Engineer: The target is a DUF177 domain-containing protein from Campylobacterales.

Target sequence: MKIEFRKLPTVKKDFSTSLLSVKFEGTFCKISSTLAKFETTLRGTIECACCRCSETDTLDLDETFDFLVSDRVHKNEESEDLIIELNNDIIDFDEIIQSEVASFQSEYYLCDTCKENNEDFEKEF

Starting minibinder: RRRERNRLRRIIRRIAYQLIRWARLGEEGRREAISQISSIVSRIKDPEARDRVEKIIRIILIRQ

The two are predicted to dock like this:
Amino acid sequence: MKIEFRKLPTVKKDFSTSLLSVKFEGTFCKISSTLAKFETTLRGTIECACCRCSETDTLDLDETFDFLVSDRVHKNEESEDLIIELNNDIIDFDEIIQSEVASFQSEYYLCDTCKENNEDFEKEF
Amino acid sequence: RRRERNRLRRIIRRIAYQLIRWARLGEEGRREAISQISSIVSRIKDPEARDRVEKIIRIILIRQ
């Protein structure tokens, strides 16, 4: 699913799309001439492999994901929010899903067995 | 610590987004993404946080 940034409404509009087994839903709207706000959830299942033993787990994804989209380059990276900068006025929802899934998968790197044997850092979830 | 953890999470999300976009450009895109990510990572002052982020980047790259 793709939308042009200039076609985004100023009032909140609902959207729902999916990629594989992940559903990406929420609202979007322009908040200025150069910024749009997305208030979303990602729900579904994803697969992760343990980085030590390579055994595959299935993880449940149920995340709130709020972010901004801009049609311009922002040099100031001090915002607490993620800002996605567009090159071509196109918002590609599949790229956003893939990116957030990859980010979520990166926090899972050891299965329970490998955690017990080597590292306690995962206790601070 | 909660604020620093949230800051690191946002950095990881930005890096993941950049990696996914550049991966569409093949080997040349991956090399360019690694260069840009190195610049972002070098801004992390805490060495422990920097090492964590670098490890996470490697995990994302391997799982492409």
């Amino acid at each position: 699913m793709k939308i042009e940034f200039r076609k985004l409404p100023t009032v909140k509009k609902d959207f729902s799309t999916s990629l594989l087994s992940v559903k990406f839903e929420g609202t979007f709207c322009k908040i200025s001439s150069t910024l749009a706000k997305f208030e979303t959830t990602l729900r579904g299942t994803i697969e992760c492999a343990c980085c030590r033993c390579s055994e595959t787990d299935t993880l449940d994804l149920d995340e709130t994901f709020d972010f901004l989209v801009s049609d311009r380059v922002h040099k100031n990276e001090e915002s607490e929010d993620l800002i996605i900068e567009l090159n071509n006025d196109i918002i590609d929802f599949d790229e956003i899903i893939q990116s957030e899934v990859a980010s979520f998968q990166s926090e899972y790197y050891l299965c329970d067995t490998c955690k017990e044997n080597n590292e306690d850092f995962e206790k601070e979830f | 610590r909660r604020r620093e953890r949230n800051r690191l999470r946002r950095i990881i999300r930005r890096i993941a987004y950049q990696l996914i976009r550049w991966a569409r450009l093949g080997e040349e895109g991956r090399r360019e993404a690694i260069s840009q990510i190195s610049s972002i990572v070098s801004r992390i002052k805490d060495p422990e946080a920097r090492d964590r982020v670098e490890k996470i980047i490697r995990i994302i790259l391997i799982r492409q």

Analyst: All structures and binding effects here are computed predictions, not experimental measurements.

Engineer: What does I12E+R14V do in the binder's first helix?

Analyst: It is predicted to weaken binding. Neither the start nor the variant has a reliable placement on the target, so contacts cannot say why.

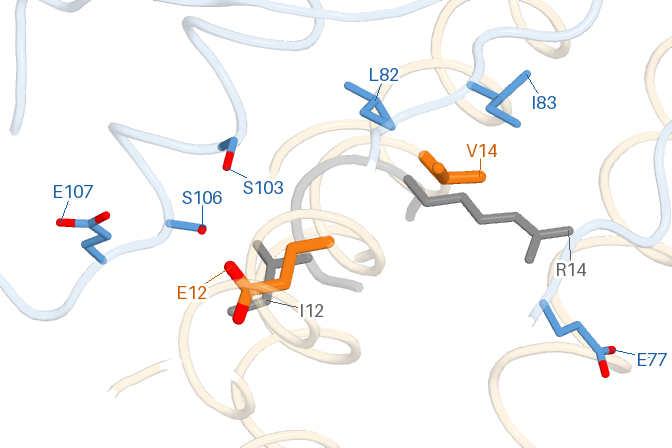
I12E+R14V, with old side chains gray, new ones orange, and target residues including E77, L82 and S103 blue. These views use one predicted model apiece and draw its polar contacts as dashes; some don't hold up in repeat predictions, and the text doesn't count them.

Engineer: And Y17T+I20H+R21L, further along that helix?

Analyst: That comes out behind in the prediction. An aromatic ring, a hydrophobic side chain and a positive charge are replaced together, with no dependable pose to interpret.

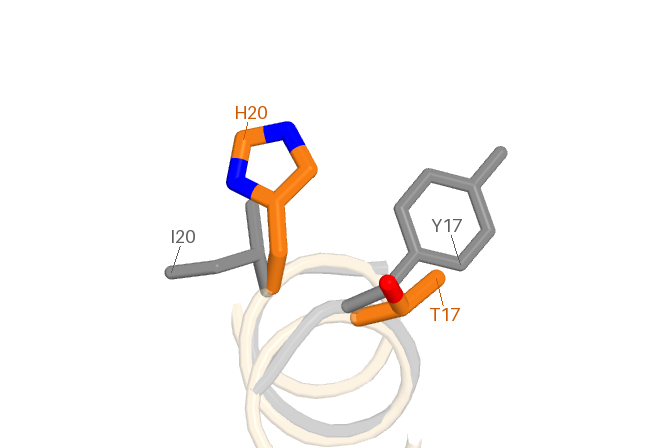
Y17T and I20H, with the old binder laid onto the new pose.

Engineer: What about R14A alone?

Analyst: Predicted binding is about unchanged, so the start remains the parent sequence. The small alanine only grazes target L82.

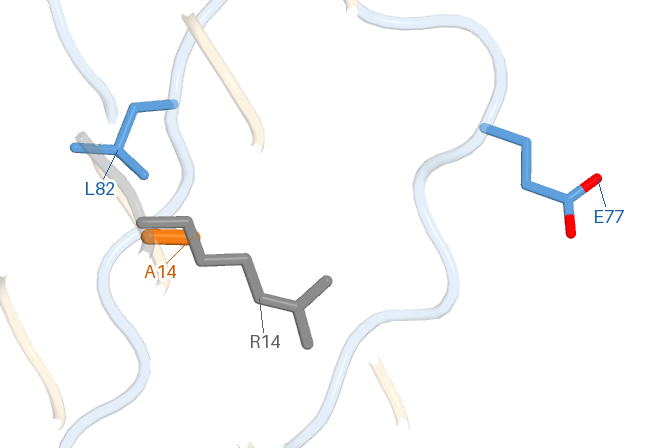
R14A with target E77 and L82.

Engineer: How does R3N fare, near the binder's N-terminus?

Analyst: It comes out roughly level in the prediction and is not kept. The asparagine makes no lasting contact with the target.

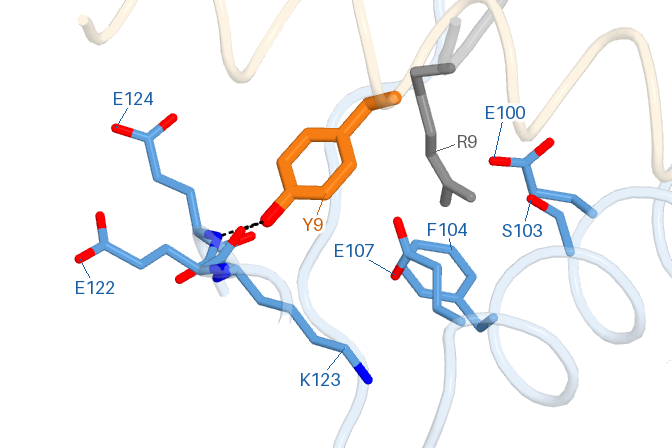
R9Y with target residues including E100, S103 and E107.

Engineer: And R9Y, in the first helix?

Analyst: It is computed to be unfavorable against the starting sequence. Losing a positive charge might matter against this acidic target, but R14A and R3N each lose one with little effect, so charge alone is no explanation.

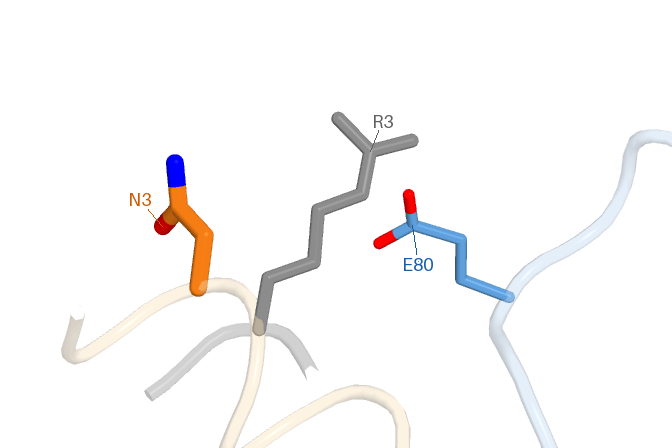
R3N with target E80.

Engineer: What happens with R24Y, late in the first helix?

Analyst: The modelled interaction gets weaker. A ring replaces a flexible, charged side chain, but the binder's placement stays too uncertain to give a cause.

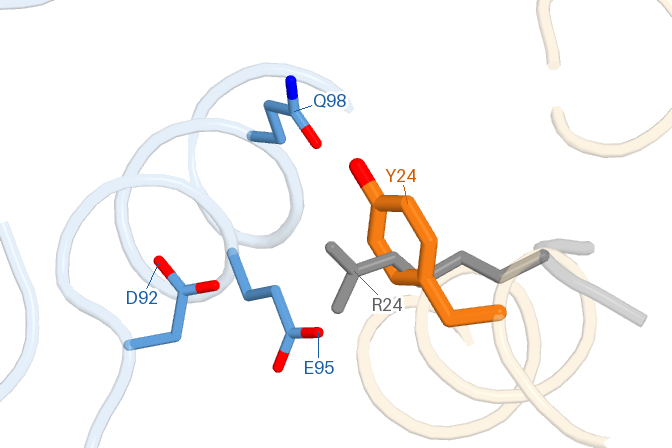
R24Y with target D92, E95 and Q98.

Engineer: And A16L+I20Q+R63Y, spanning the first and third helices?

Analyst: This trial comes out behind in the prediction, again without trustworthy contacts to explain it.

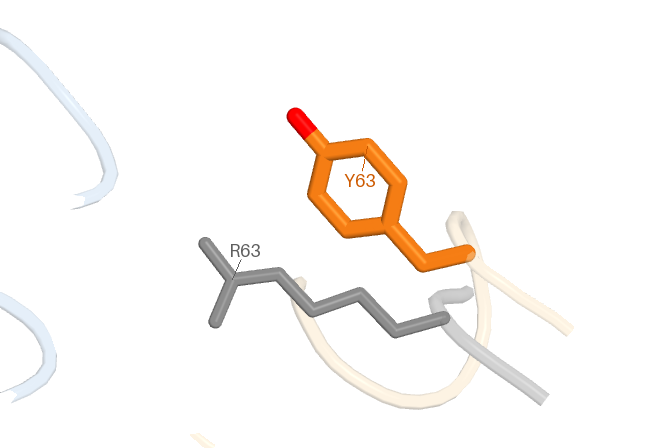
R63Y, with the old binder laid onto the new pose.

Engineer: What about R10K+I20V+V41I, in the first two helices?

Analyst: The modelled interaction gets stronger, and this becomes the parent sequence. The binder now takes a defined position. Its K10 lies against target E80 and hydrogen-bonds to that residue's backbone, while its V20 rests on Q98 and S99 in a target helix. Binder I41 has no steady partner on the target. Valine may fit where the larger isoleucine does not, but no single replacement can take the credit.

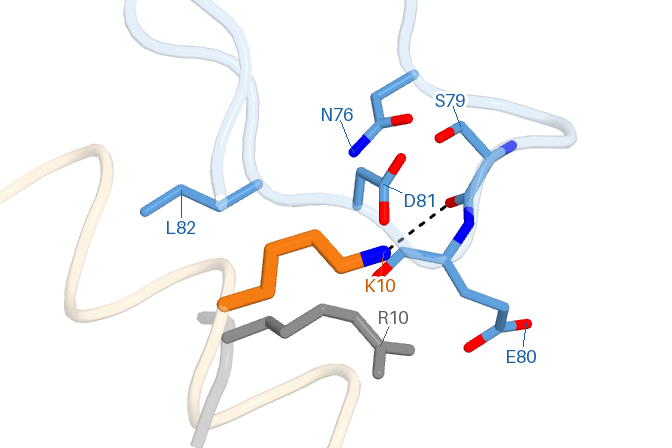
R10K with target residues including S79, E80 and L82.

Engineer: What does Y17L do in the first helix?

Analyst: It is predicted to weaken binding and is dropped. Like tyrosine, leucine touches target I84 and S99 and makes a backbone hydrogen bond to S99. It also reaches target E95, and binder R9 and A16 gain contacts with target S103, so the contacts do not explain the loss.

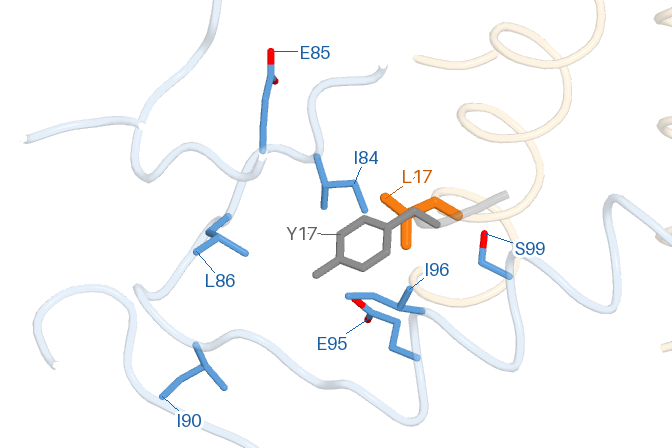
Y17L with target residues including I84, E95 and S99.

Engineer: And A16S+V20A, one helical turn apart?

Analyst: The modelled interaction gets much weaker, and the defined pose is lost. In the parent sequence, A16 brushes target S99 and S103, and V20 sits against target Q98 and S99. Alanine may be too small to fill valine's place, though the polar serine could also contribute.

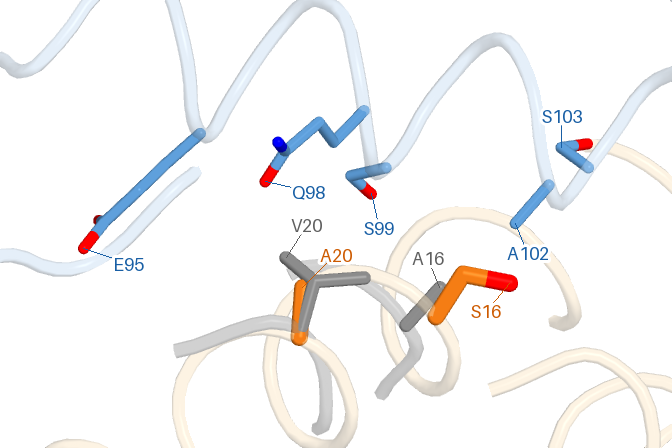
A16S+V20A with target residues including Q98, S99 and S103.

Engineer: How about A16R+R21Y+R43K, in the first two helices?

Analyst: It comes out far behind in the prediction, with no reliable placement. Binder R21 loses a salt bridge to target E95 and a hydrogen bond to target N87, and binder R43 loses its salt bridge to target E77. Arginine at 16 may also crowd the target helix, but these effects cannot be separated.

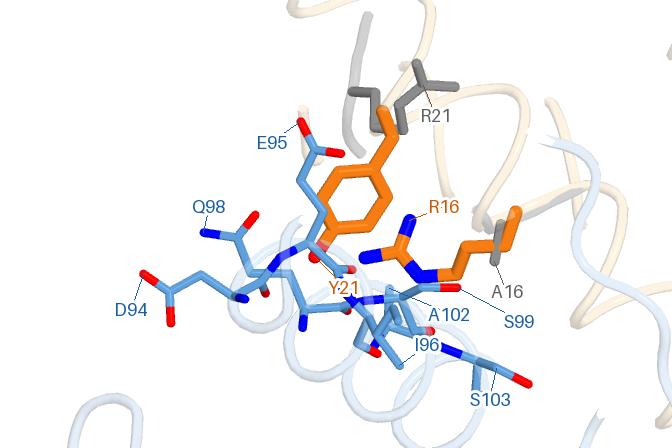
A16R and R21Y laid onto the earlier pose, with target residues including E95, S99 and S103.

Engineer: What comes of Y17E+I60V, in the first and third helices?

Analyst: The pair is computed to be strongly unfavorable, and the pose becomes uncertain. In the parent sequence, Y17 lies against target I84 and S99, and I60 against target S106. Glutamate plausibly suits neither the hydrophobic I84 nor the acidic surroundings, although shortening residue 60 may matter too.

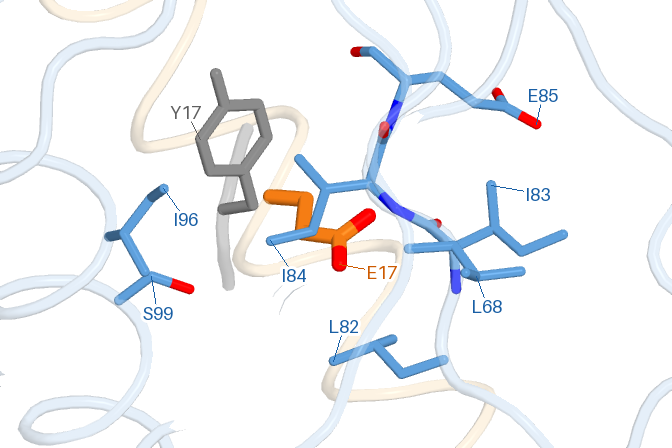
Y17E laid onto the earlier pose, with target residues including L82, I84 and S99.

Engineer: And R58P, in the third helix?

Analyst: It is predicted to weaken binding. Binder R58 has no persistent target contact, yet the variant loses its defined placement. Proline lacks the backbone hydrogen a helix needs, so it probably disturbs the binder's own structure.

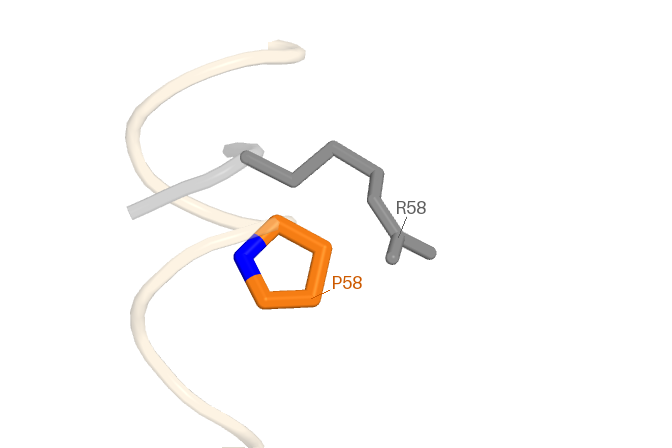
R58P, with no target residue close enough to be drawn.

Engineer: What about V20Q+R43N, in the first two helices?

Analyst: That falls far behind in the prediction, leaving no dependable pose. Valine's fit against target Q98 and S99 goes, as does arginine's salt bridge to target E77. Either the longer, polar glutamine or the missing charge could be responsible.

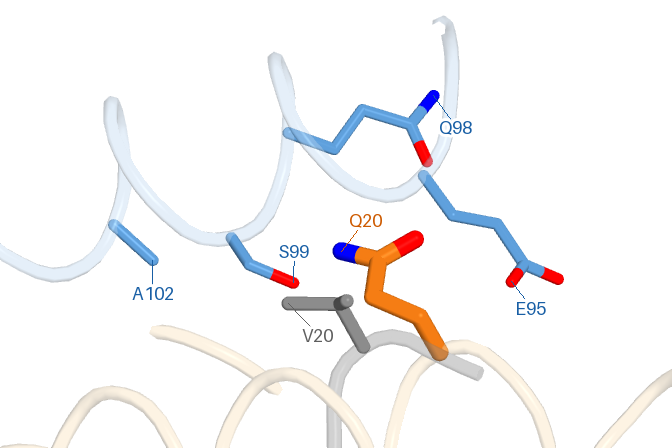
V20Q with target E95, Q98, S99 and A102.

Engineer: How does I15T fare, in the first helix?

Analyst: It is predicted to strengthen binding and joins the parent sequence. Neither side chain steadily touches the target, but the pose shifts. Binder A16 settles against target S99, and binder Y17 gains packing and a hydrogen bond with target E95. The binder gives up R9's salt bridge to target E107, K10's hydrogen bond to the target E80 backbone, and Y17's backbone hydrogen bond to target S99. The benefit seems indirect, perhaps through how the helix seats.

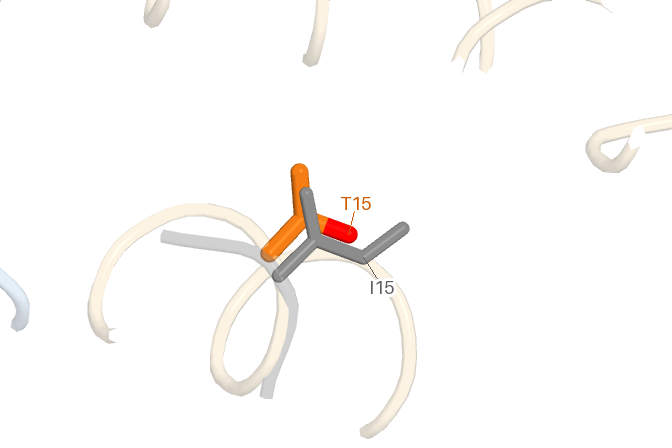
I15T, with no target residue close enough to be drawn.

Engineer: And V20R alone?

Analyst: The modelled interaction gets much weaker, and the binder no longer docks reliably. Its V20 nestles among target E95, Q98 and S99, where arginine is probably too long despite the nearby negative charge. A snug fit there would also agree with the alanine and glutamine trials.

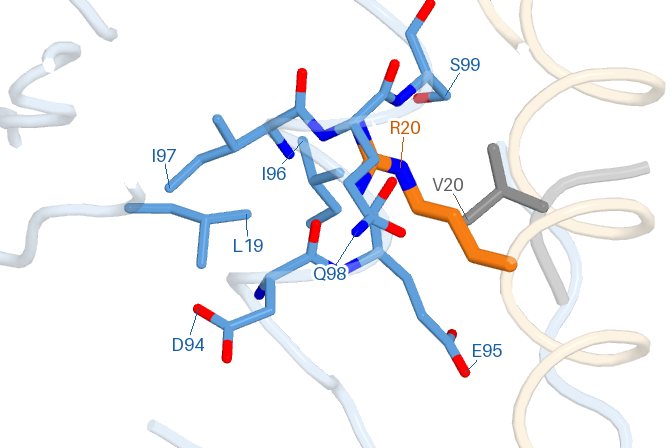
V20R laid onto the earlier pose, with target residues including E95, Q98 and S99.

Engineer: What does R13V+R52Y+K55H do, across the first and third helices?

Analyst: It is computed to be strongly unfavorable, and no clear pose remains. In the parent sequence, R13 touches target L82 and forms a salt bridge with target E100. Binder R52 pairs with target E107 and hydrogen-bonds to target S106 and the S103 backbone, while binder K55 bonds to the target Q105 backbone. Removing these long, positive side chains probably dismantles that network, though their individual shares are unknown.

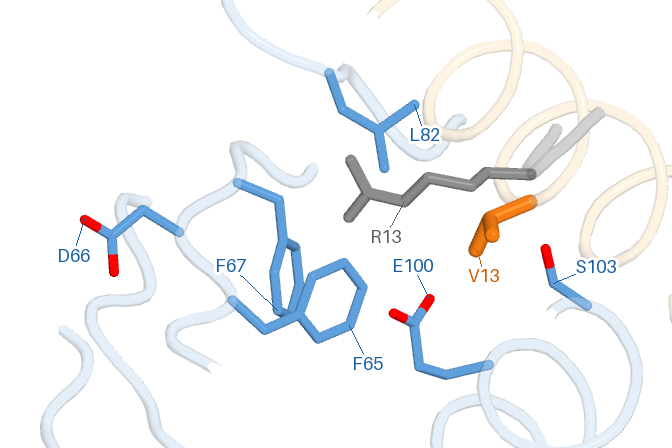
R13V with target residues including L82, E100 and S103.

Engineer: And Y17L+S42E, in the first two helices?

Analyst: The pair comes out ahead in the prediction and is kept. Leucine holds on to target I84, E95 and S99, but lacks tyrosine's contact with I96 and hydrogen bond to E95. Binder R21 gains packing against target E95 and binder R52 a hydrogen bond to target S103, while binder R24 loses its salt bridge to E95. Binder position 42 has no steady target contact either way. Since Y17L alone falls behind earlier, the difference may lie in S42E, the presence of I15T, or both.

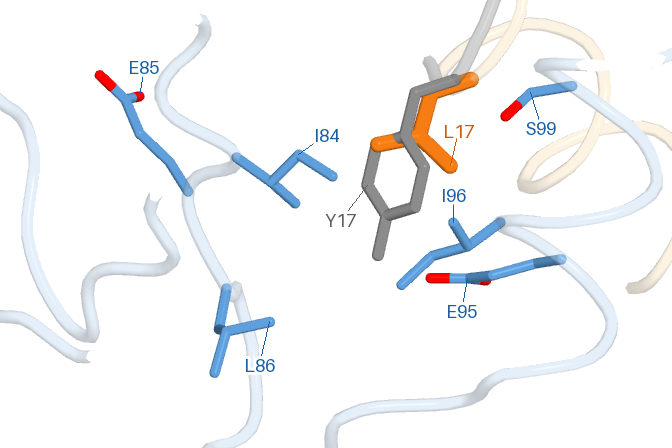
Y17L with target residues including I84, E95, I96 and S99.

Engineer: Which design is best overall?

Analyst: The one carrying R10K+I15T+Y17L+I20V+V41I+S42E, which comes out far ahead of the start in the prediction and has a confidently modelled interface.

Final sequence: RRRERNRLRKIIRRTALQLVRWARLGEEGRREAISQISSIIERIKDPEARDRVEKIIRIILIRQ

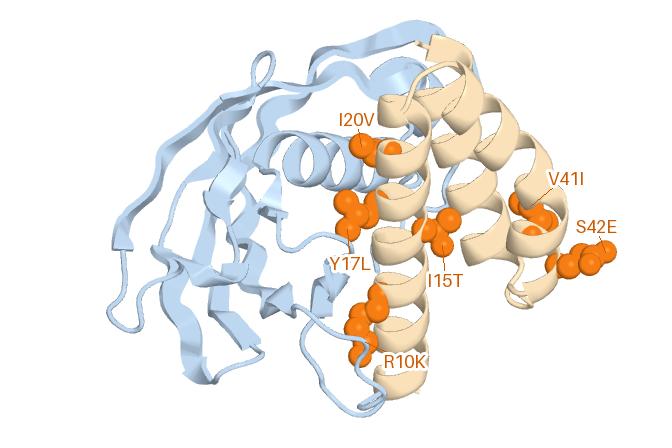
The final complex, with the target pale blue, the binder pale orange, and side chains that differ from the start as orange spheres.

Engineer: What does this target want from a binder?

Analyst: The predictions favor compact nonpolar side chains flanked by long, positive ones, on the binder's first and third helices. Binder A16, L17 and V20 gather around target S99, with L17 reaching target I84. Binder I56, I59 and I60 cover target A102.

Around them, binder R13, R21, R24 and R52 form salt bridges with target E100, E95, D92 and E107, respectively. Binder N6 and K10 donate hydrogen bonds to the target's loop backbone at E80 and S79.

The predictions disfavor arginine at binder position 20 and proline at 58. Combined replacements also argue, less directly, against alanine or glutamine at 20, larger residues at 16, glutamate at 17, and removing the salt-bridging arginines. Positions without steady target contact deserve attention too, as the computed gain from I15T shows.